Researcher: The target is adenosylcobinamide kinase from Candidatus Borkfalkia: MLTLVIGGRSQGKIEFIRTQFGLSDAEIVSASQIDAYPSARALVHLEELVRERGGAALSALEEWLASEDRIVCCDEVGLGVVPVDRAEREYRDEVGKTLCALAARAERVYRVIAGIGQRIK

The starting design is a 72-residue minibinder: SMSEEEFEREKERFMEELGSMPSDSATIRRAMNELRNILRGTSDPVLRRRIILRLRMLRRRLEEAEEEEARQ

Modelled complex:
């Protein structure tokens, strides 16, 4: 089972994951650190991995995603003013594509607003 | 149901989260509008109590943000 957790920056997504799914701090790691912690149950800050690897971010996670009961957390970086800088616009587009692909695969999708999680799938 | 002790812990947790949240008035207003939409769509008393708490605290944060932005 794959669960996707999304929301604006700093909306309380990590605390929502901890309390909703009963995870310890050791079970929650940055997506960029998955190679060091392959047994993690939740990966957070997927948007940072996308910044590093662009469209290859999902490919980097495919083996980990194949296990049961995985949780992925990602900022919605398409909210607000469109960036002037081309690289930032491409980054926003790439996060959007990654989130669409994950949302299609996930059995559950939550959106978190100010610490309140709502199931949207 | 949520006990008064659990509710006070929830309040303390959200106060800490507020410290790291974006502080611009537009982002705060957007979050408040979304919370109001959720509140209108639920009859769960625990969820309603949690949302009402957050709206009260965000309103105070919004007033602070608007005052700060007016000084700039």
């Amino acid at each position: 089972m794959l669960t996707l957790v999304i929301g604006g920056r700093s909306q309380g997504k990590i605390e929502f994951i901890r309390t909703q799914f009963g995870l310890s701090d050791a079970e929650i790691v940055s997506a960029s650190q998955i190679d060091a912690y392959p047994s993690a149950r939740a990966l957070v800050h997927l948007e940072e991995l996308v910044r590093e690897r662009g469209g290859a971010a999902l490919s980097a996670l495919e083996e980990w995603l194949a296990s049961e009961d995985r949780i992925v957390c990602c900022d919605e970086v398409g909210l607000g003013v469109v960036p002037v800088d081309r690289a930032e616009r491409e980054y926003r587009d790439e996060v959007g594509k990654t989130l669409c692909a994950l949302a299609a695969r996930a059995e559950r999708v939550y959106r978190v607003i100010a610490g309140i999680g709502q199931r949207i799938k | 149901s949520m006990s008064e002790e659990e509710f006070e812990r929830e309040k303390e947790r959200f106060m800490e989260e507020l410290g790291s949240m974006p502080s611009d008035s537009a982002t705060i207003r957007r979050a408040m509008n979304e919370l109001r939409n959720i509140l209108r769509g639920t009859s769960d008393p625990v969820l309603r109590r949690r949302i009402i708490l957050r709206l009260r605290m965000l309103r105070r944060r919004l007033e602070e943000a608007e005052e700060e932005e007016a000084r700039q």

Where do they meet?

Modeller: The binder's three helices gather around the target's Ala114 and Gly115, a turn flanked by strands carrying Arg111, Ile113, Ile116 and Gln118. Helix 1 also reaches the target's Arg9 to Gly12 loop and nearby Glu15. These structures are computer models, and every effect on binding is predicted from them rather than measured.

Researcher: The binder's Ala31, in helix 2, only grazes the target's Gln11 and Ile113. Is predicted binding preserved, improved, or reduced following A31I?

Modeller: Improved, and this variant becomes the current lead. Ile31 rests against Gln11, probably because its larger side chain spans a gap that alanine leaves open.

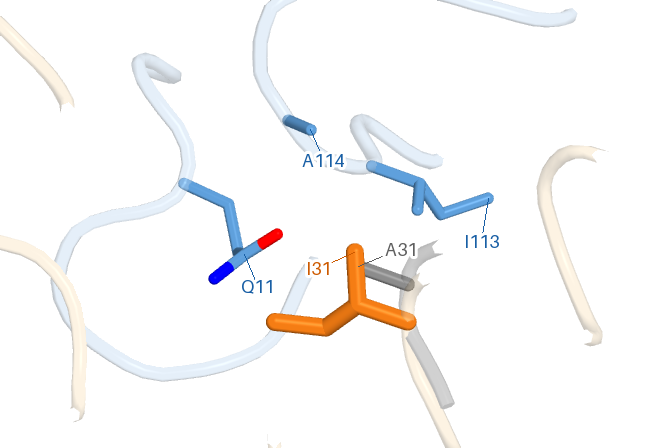
A31I, with the old side chain gray, the new one orange, and target residues Gln11, Ile113 and Ala114 blue. Each close-up shows one of several predicted models, with close polar atoms joined by dashes; the text follows the consensus of the predictions, so the two can differ.

Researcher: Consider R50D. In helix 3, Arg50 hydrogen-bonds to the target's Gly115 backbone and lies against Ile116. Does the change raise, lower, or preserve predicted binding?

Modeller: Lowers it sharply. Asp50 merely brushes Ile116. Aspartate is short and lacks arginine's hydrogen-bond donors, which likely explains the loss.

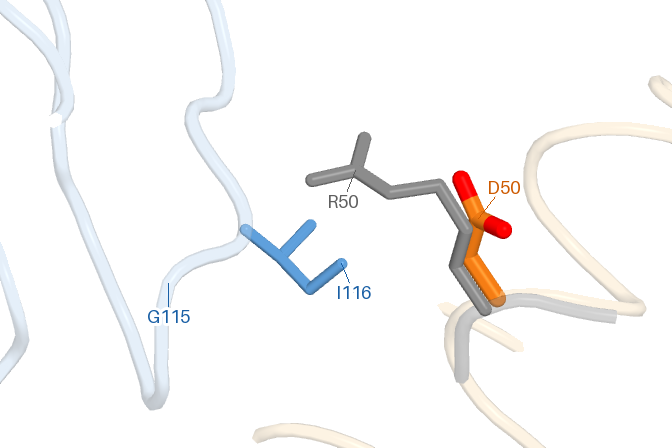
R50D beside target residues Gly115 and Ile116.

Researcher: Phe14, in helix 1, sits against the target's Ala114. In which direction does F14M push modelled binding?

Modeller: Steeply downward. Met14 makes no lasting contact with the target. A flexible chain, though hydrophobic, apparently cannot replace the broad, rigid ring.

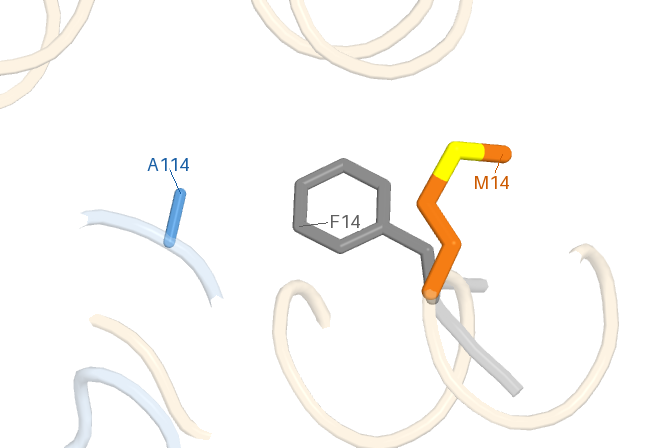
F14M beside target residue Ala114.

Researcher: Glu17, also in helix 1, skims the target's Glu15 and Gly115. Is binding expected to be preserved, improved, or reduced following E17L?

Modeller: Improved, so E17L joins A31I in the current lead. Leu17 nestles against the target's Gln11, Gly12 and Ala114. It plausibly helps by covering surface on both loops while removing a negative charge near Glu15.

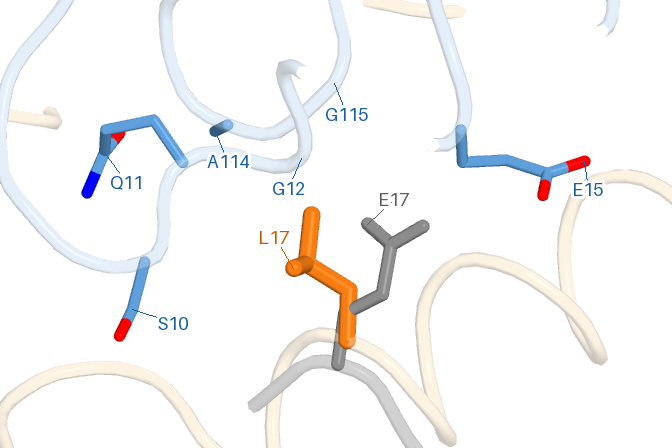
E17L among target residues Ser10, Gln11, Gly12, Glu15, Ala114 and Gly115.

Researcher: Consider S20Q in helix 1, where Ser20 makes a backbone hydrogen bond to the target's Ser10. Does it raise, lower, or preserve computed binding?

Modeller: Preserves it, and the current lead keeps serine. Gln20 makes the same bond, presumably because a main-chain interaction depends little on the side chain.

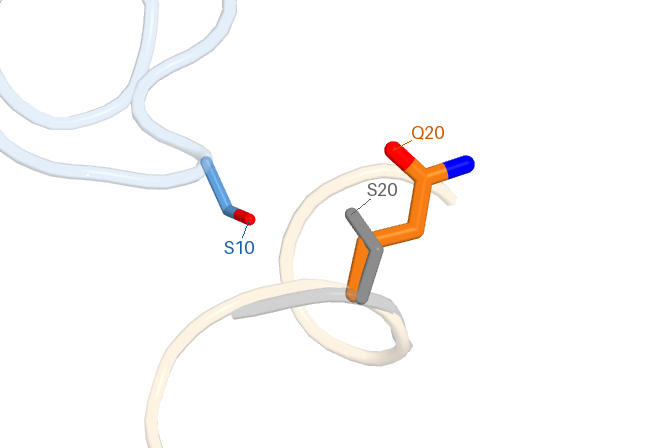
S20Q beside target residue Ser10.

Researcher: In which direction does R50Y push predicted binding, given Arg50's contacts with the target's Gly115 backbone and Ile116?

Modeller: Far downward. The variant cannot be placed reliably on the target, so its contacts are unknown. A stiff ring may be unable to reproduce arginine's reach and hydrogen-bond geometry.

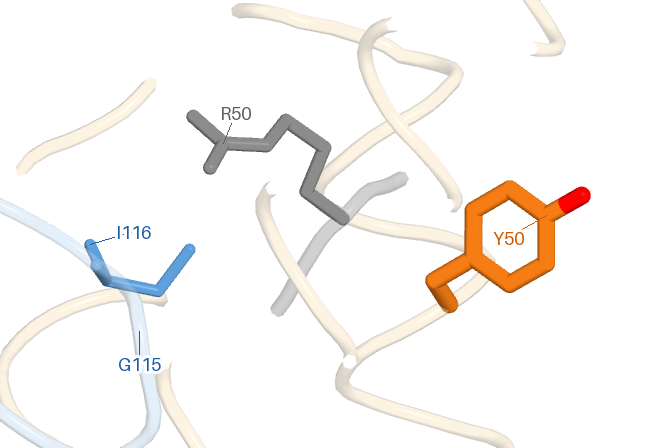
R50Y laid onto the earlier design's pose, with target residues Gly115 and Ile116.

Researcher: Met21, in the loop after helix 1, leans on the target's Ala114. Is modelled binding preserved, improved, or reduced following M21E?

Modeller: Greatly reduced, and no trustworthy bound arrangement emerges. Burying a charge against alanine's methyl group would probably be costly.

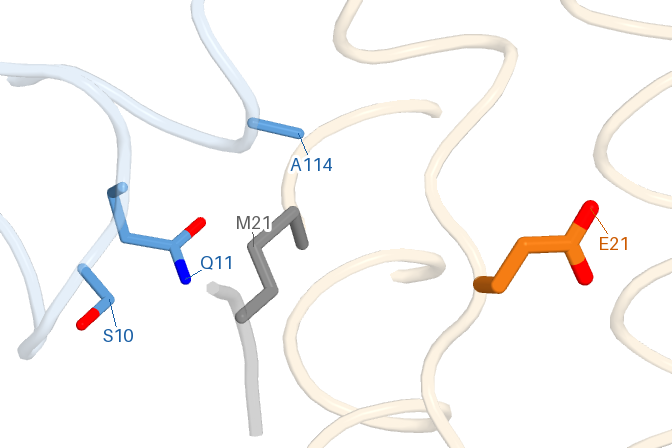
M21E laid onto the earlier design's pose, with target residues Ser10, Gln11 and Ala114.

Researcher: Consider P22S in the same loop. Pro22 lightly touches the target's Arg9, Ser10 and Gln11. Does the change raise, lower, or preserve expected binding?

Modeller: Preserves it, and the change is not kept. Ser22 has no consistent target contact, suggesting that proline's glancing contacts add little.

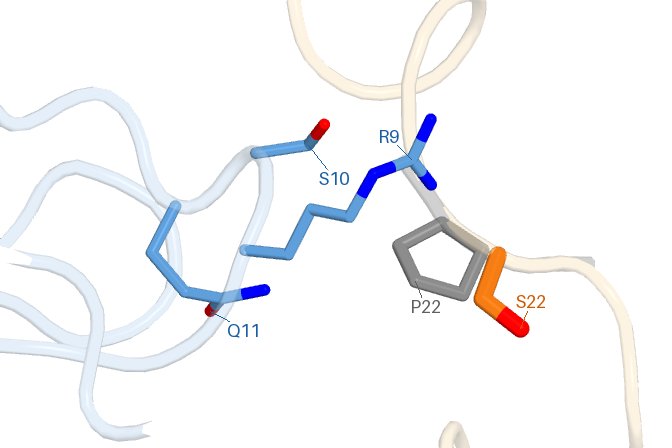
P22S near target residues Arg9, Ser10 and Gln11.

Researcher: In the current lead, Leu35 of helix 2 presses against the target's Ile113, Ala114 and Ile116. Which way does L35Y push predicted binding?

Modeller: Strongly downward. Tyr35 keeps those contacts and adds hydrogen bonds to the Ile113 and Ala114 backbone. The binder's Met21 also gains contact with the target's Ser10, and its Ile31 with Ala114. However, the binder's Phe14 loses Ala114, and its Leu17 loses Gln11 and Gly12. The bulky ring may displace helix 1, costing more than the new bonds repay.

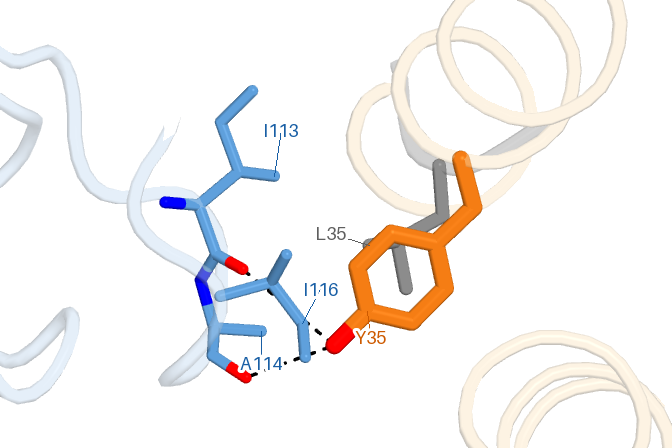
L35Y beside target residues Ile113, Ala114 and Ile116.

Researcher: Arg54, in helix 3, hydrogen-bonds to the target's Ala114 backbone and rests on Ala114 and Ile116. Is computed binding preserved, improved, or reduced following R54F?

Modeller: Much reduced. Phe54 retains only Ile116. Elsewhere, the binder's Leu17 and Leu35 lose the target's Gly12 and Ile116, respectively, and its Arg50 loses the bond to Gly115. Phenylalanine's ring cannot supply the hydrogen bond, which may help seat the whole interface.

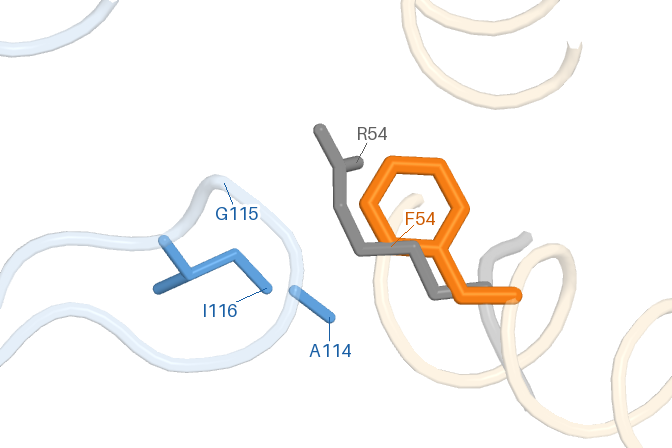
R54F beside target residues Ala114, Gly115 and Ile116.

Researcher: Consider S20T, replacing the serine whose backbone bonds to the target's Ser10. Does it raise, lower, or preserve predicted binding?

Modeller: Preserves it, leaving the current lead unchanged. The bond survives with branched threonine as it does with glutamine, again pointing to the backbone as the useful part.

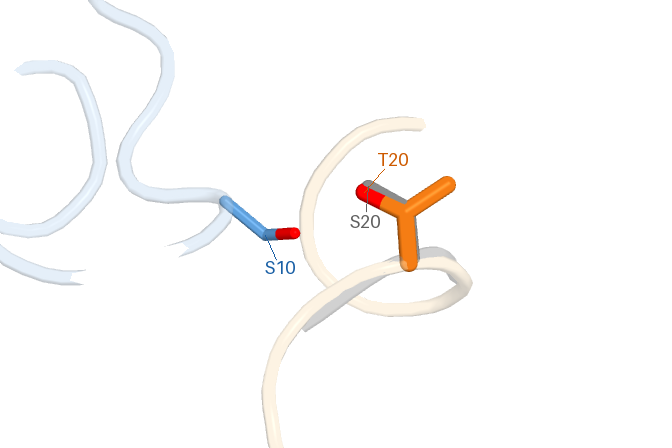
S20T beside target residue Ser10.

Researcher: Glu34, in helix 2, forms a salt bridge with the target's Arg111 and lies against Ile113. In which direction does E34D push modelled binding?

Modeller: Nowhere much, so glutamate stays. Asp34 keeps both interactions, so a shorter acid seems to reach well enough.

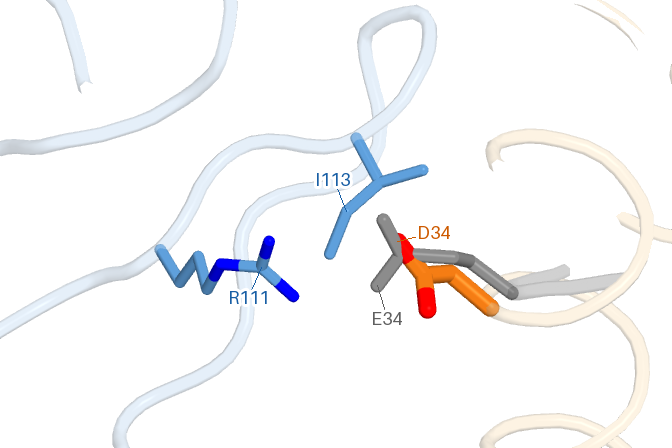
E34D beside target residues Arg111 and Ile113.

Researcher: Leu47, in helix 3, contacts the target's Ile116. Is predicted binding preserved, improved, or reduced following L47D?

Modeller: Reduced. Asp47 finds no stable partner on the target. The binder also loses Ile31's contact with Gln11, Arg50's bond to Gly115 and Arg54's packing against Ala114. A short, charged side chain likely makes a poor cover for nonpolar Ile116.

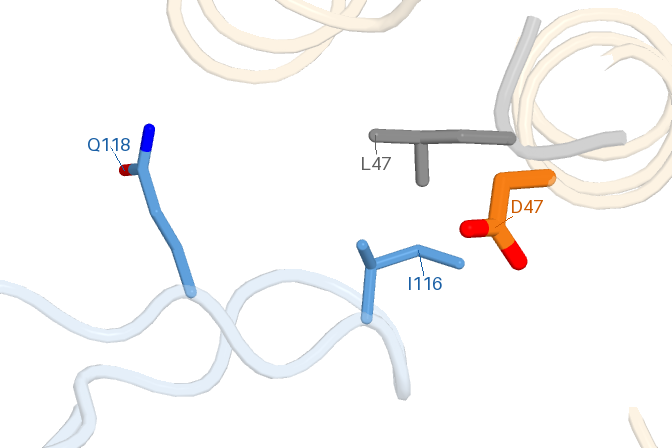
L47D near target residues Ile116 and Gln118.

Researcher: Consider I38D in helix 2, where Ile38 sits against the target's Gln118. Does it raise, lower, or preserve computed binding?

Modeller: Lowers it greatly, leaving the binder's placement uncertain. Although glutamine has a polar tip, its carbon chain offers packing surface that probably suits isoleucine better than a carboxylate.

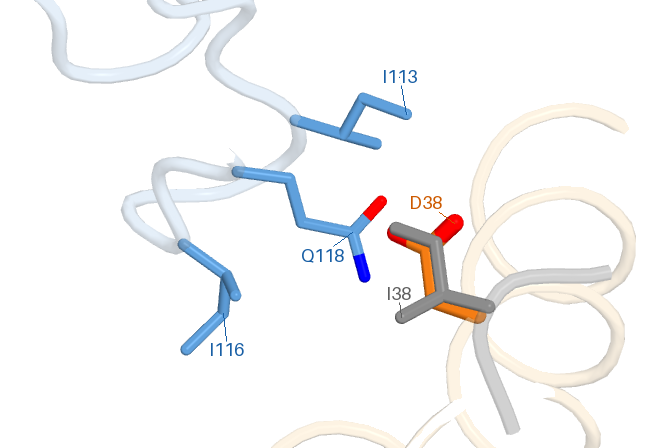
I38D near target residues Ile113, Ile116 and Gln118.

Researcher: L35G removes the side chain that meets the target's Ile113, Ala114 and Ile116. In which direction does it push expected binding?

Modeller: Sharply downward, with no dependable model of the complex. Glycine likely leaves a cavity and weakens helix 2. Together with the tyrosine variant, this suggests a space suited to leucine's size.

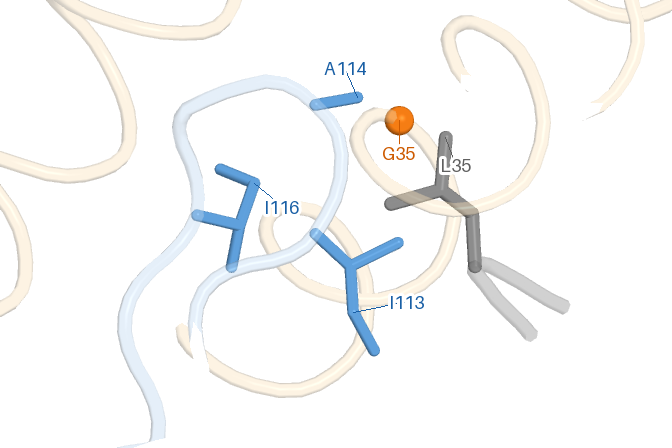
L35G laid onto the earlier design's pose, with target residues Ile113, Ala114 and Ile116.

Researcher: Arg54 touches the target's Ala114 and Ile116, bonding to the former's backbone. Is modelled binding preserved, improved, or reduced following R54Y?

Modeller: Heavily reduced. Tyr54 keeps only Ile116, and the binder's Leu17, Leu35 and Arg50 lose the same contacts as with phenylalanine. A hydroxyl on the ring appears to be no substitute for arginine's guanidinium group.

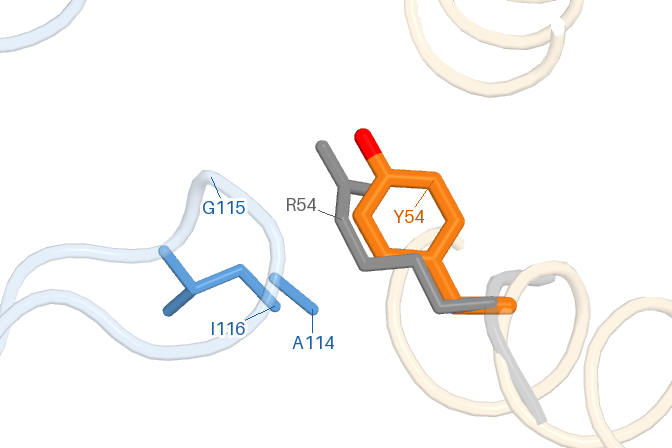
R54Y beside target residues Ala114, Gly115 and Ile116.

Researcher: Consider E34Q, which neutralizes the glutamate that pairs with the target's Arg111 and touches Ile113. Does it raise, lower, or preserve predicted binding?

Modeller: Preserves it, and the current lead stands. Gln34 stays against Ile113 without the salt bridge, so the charge seems dispensable. The binder's Arg50 also loses its bond to Gly115, and the contacts do not explain why that costs so little.

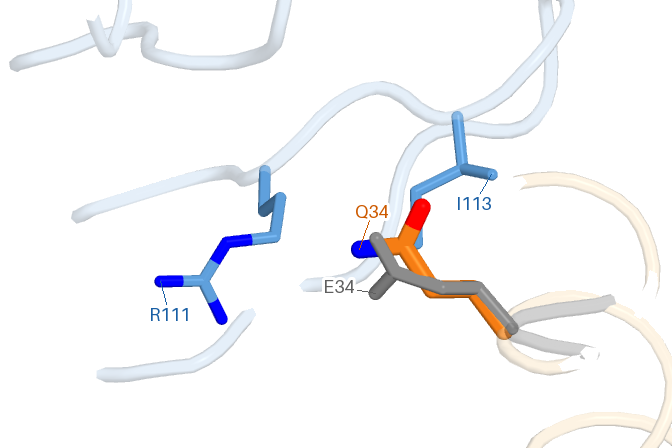
E34Q beside target residues Arg111 and Ile113.

Researcher: Pro22 just grazes the target's Arg9, Ser10 and Gln11. Which way does P22D push computed binding?

Modeller: It stays about level, and proline is retained. Asp22 only brushes Arg9, forming no salt bridge, which fits a peripheral position. The binder's Ser20 and Arg50 lose their hydrogen bonds to the target, so neither bond appears essential.

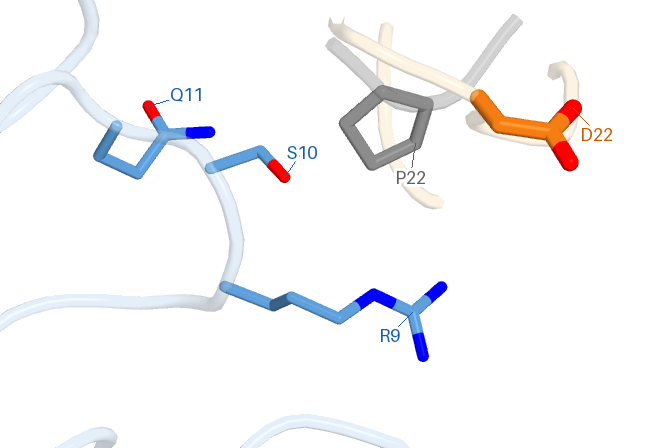
P22D near target residues Arg9, Ser10 and Gln11.

Researcher: Which design is best overall?

Modeller: The one carrying A31I and E17L. Its interface is modelled with confidence, and it is predicted to bind far better than the starting design: SMSEEEFEREKERFMELLGSMPSDSATIRRIMNELRNILRGTSDPVLRRRIILRLRMLRRRLEEAEEEEARQ

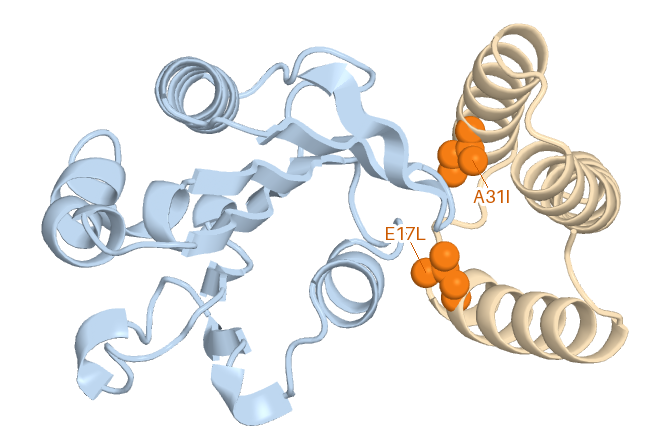
The final complex, with the target pale blue, the binder pale orange, and the A31I and E17L side chains as orange spheres.

Researcher: What does this target want from a binder?

Modeller: The predictions favor a snug, largely nonpolar cover over the target's Ile113 to Gln118. On the binder, that means aromatic Phe14 and hydrophobic Met21 against Ala114, medium-sized Leu35 across the turn, Ile38 against Gln118, and Leu47 against Ile116. The binder's Ile51 also meets Ile116 but is untested. The gains come from aliphatic side chains at binder positions 17 and 31, which extend the packing to the target's Gln11 loop.

They also favor arginine at binder positions 50 and 54, where it combines packing with hydrogen bonds to the turn's backbone. Positions 20, 22 and 34 accept the polar replacements tried, without benefit. To preserve predicted binding, avoid acids at 21, 38, 47 and 50, aromatic rings in place of either arginine, methionine at 14, and a much larger or smaller residue at 35.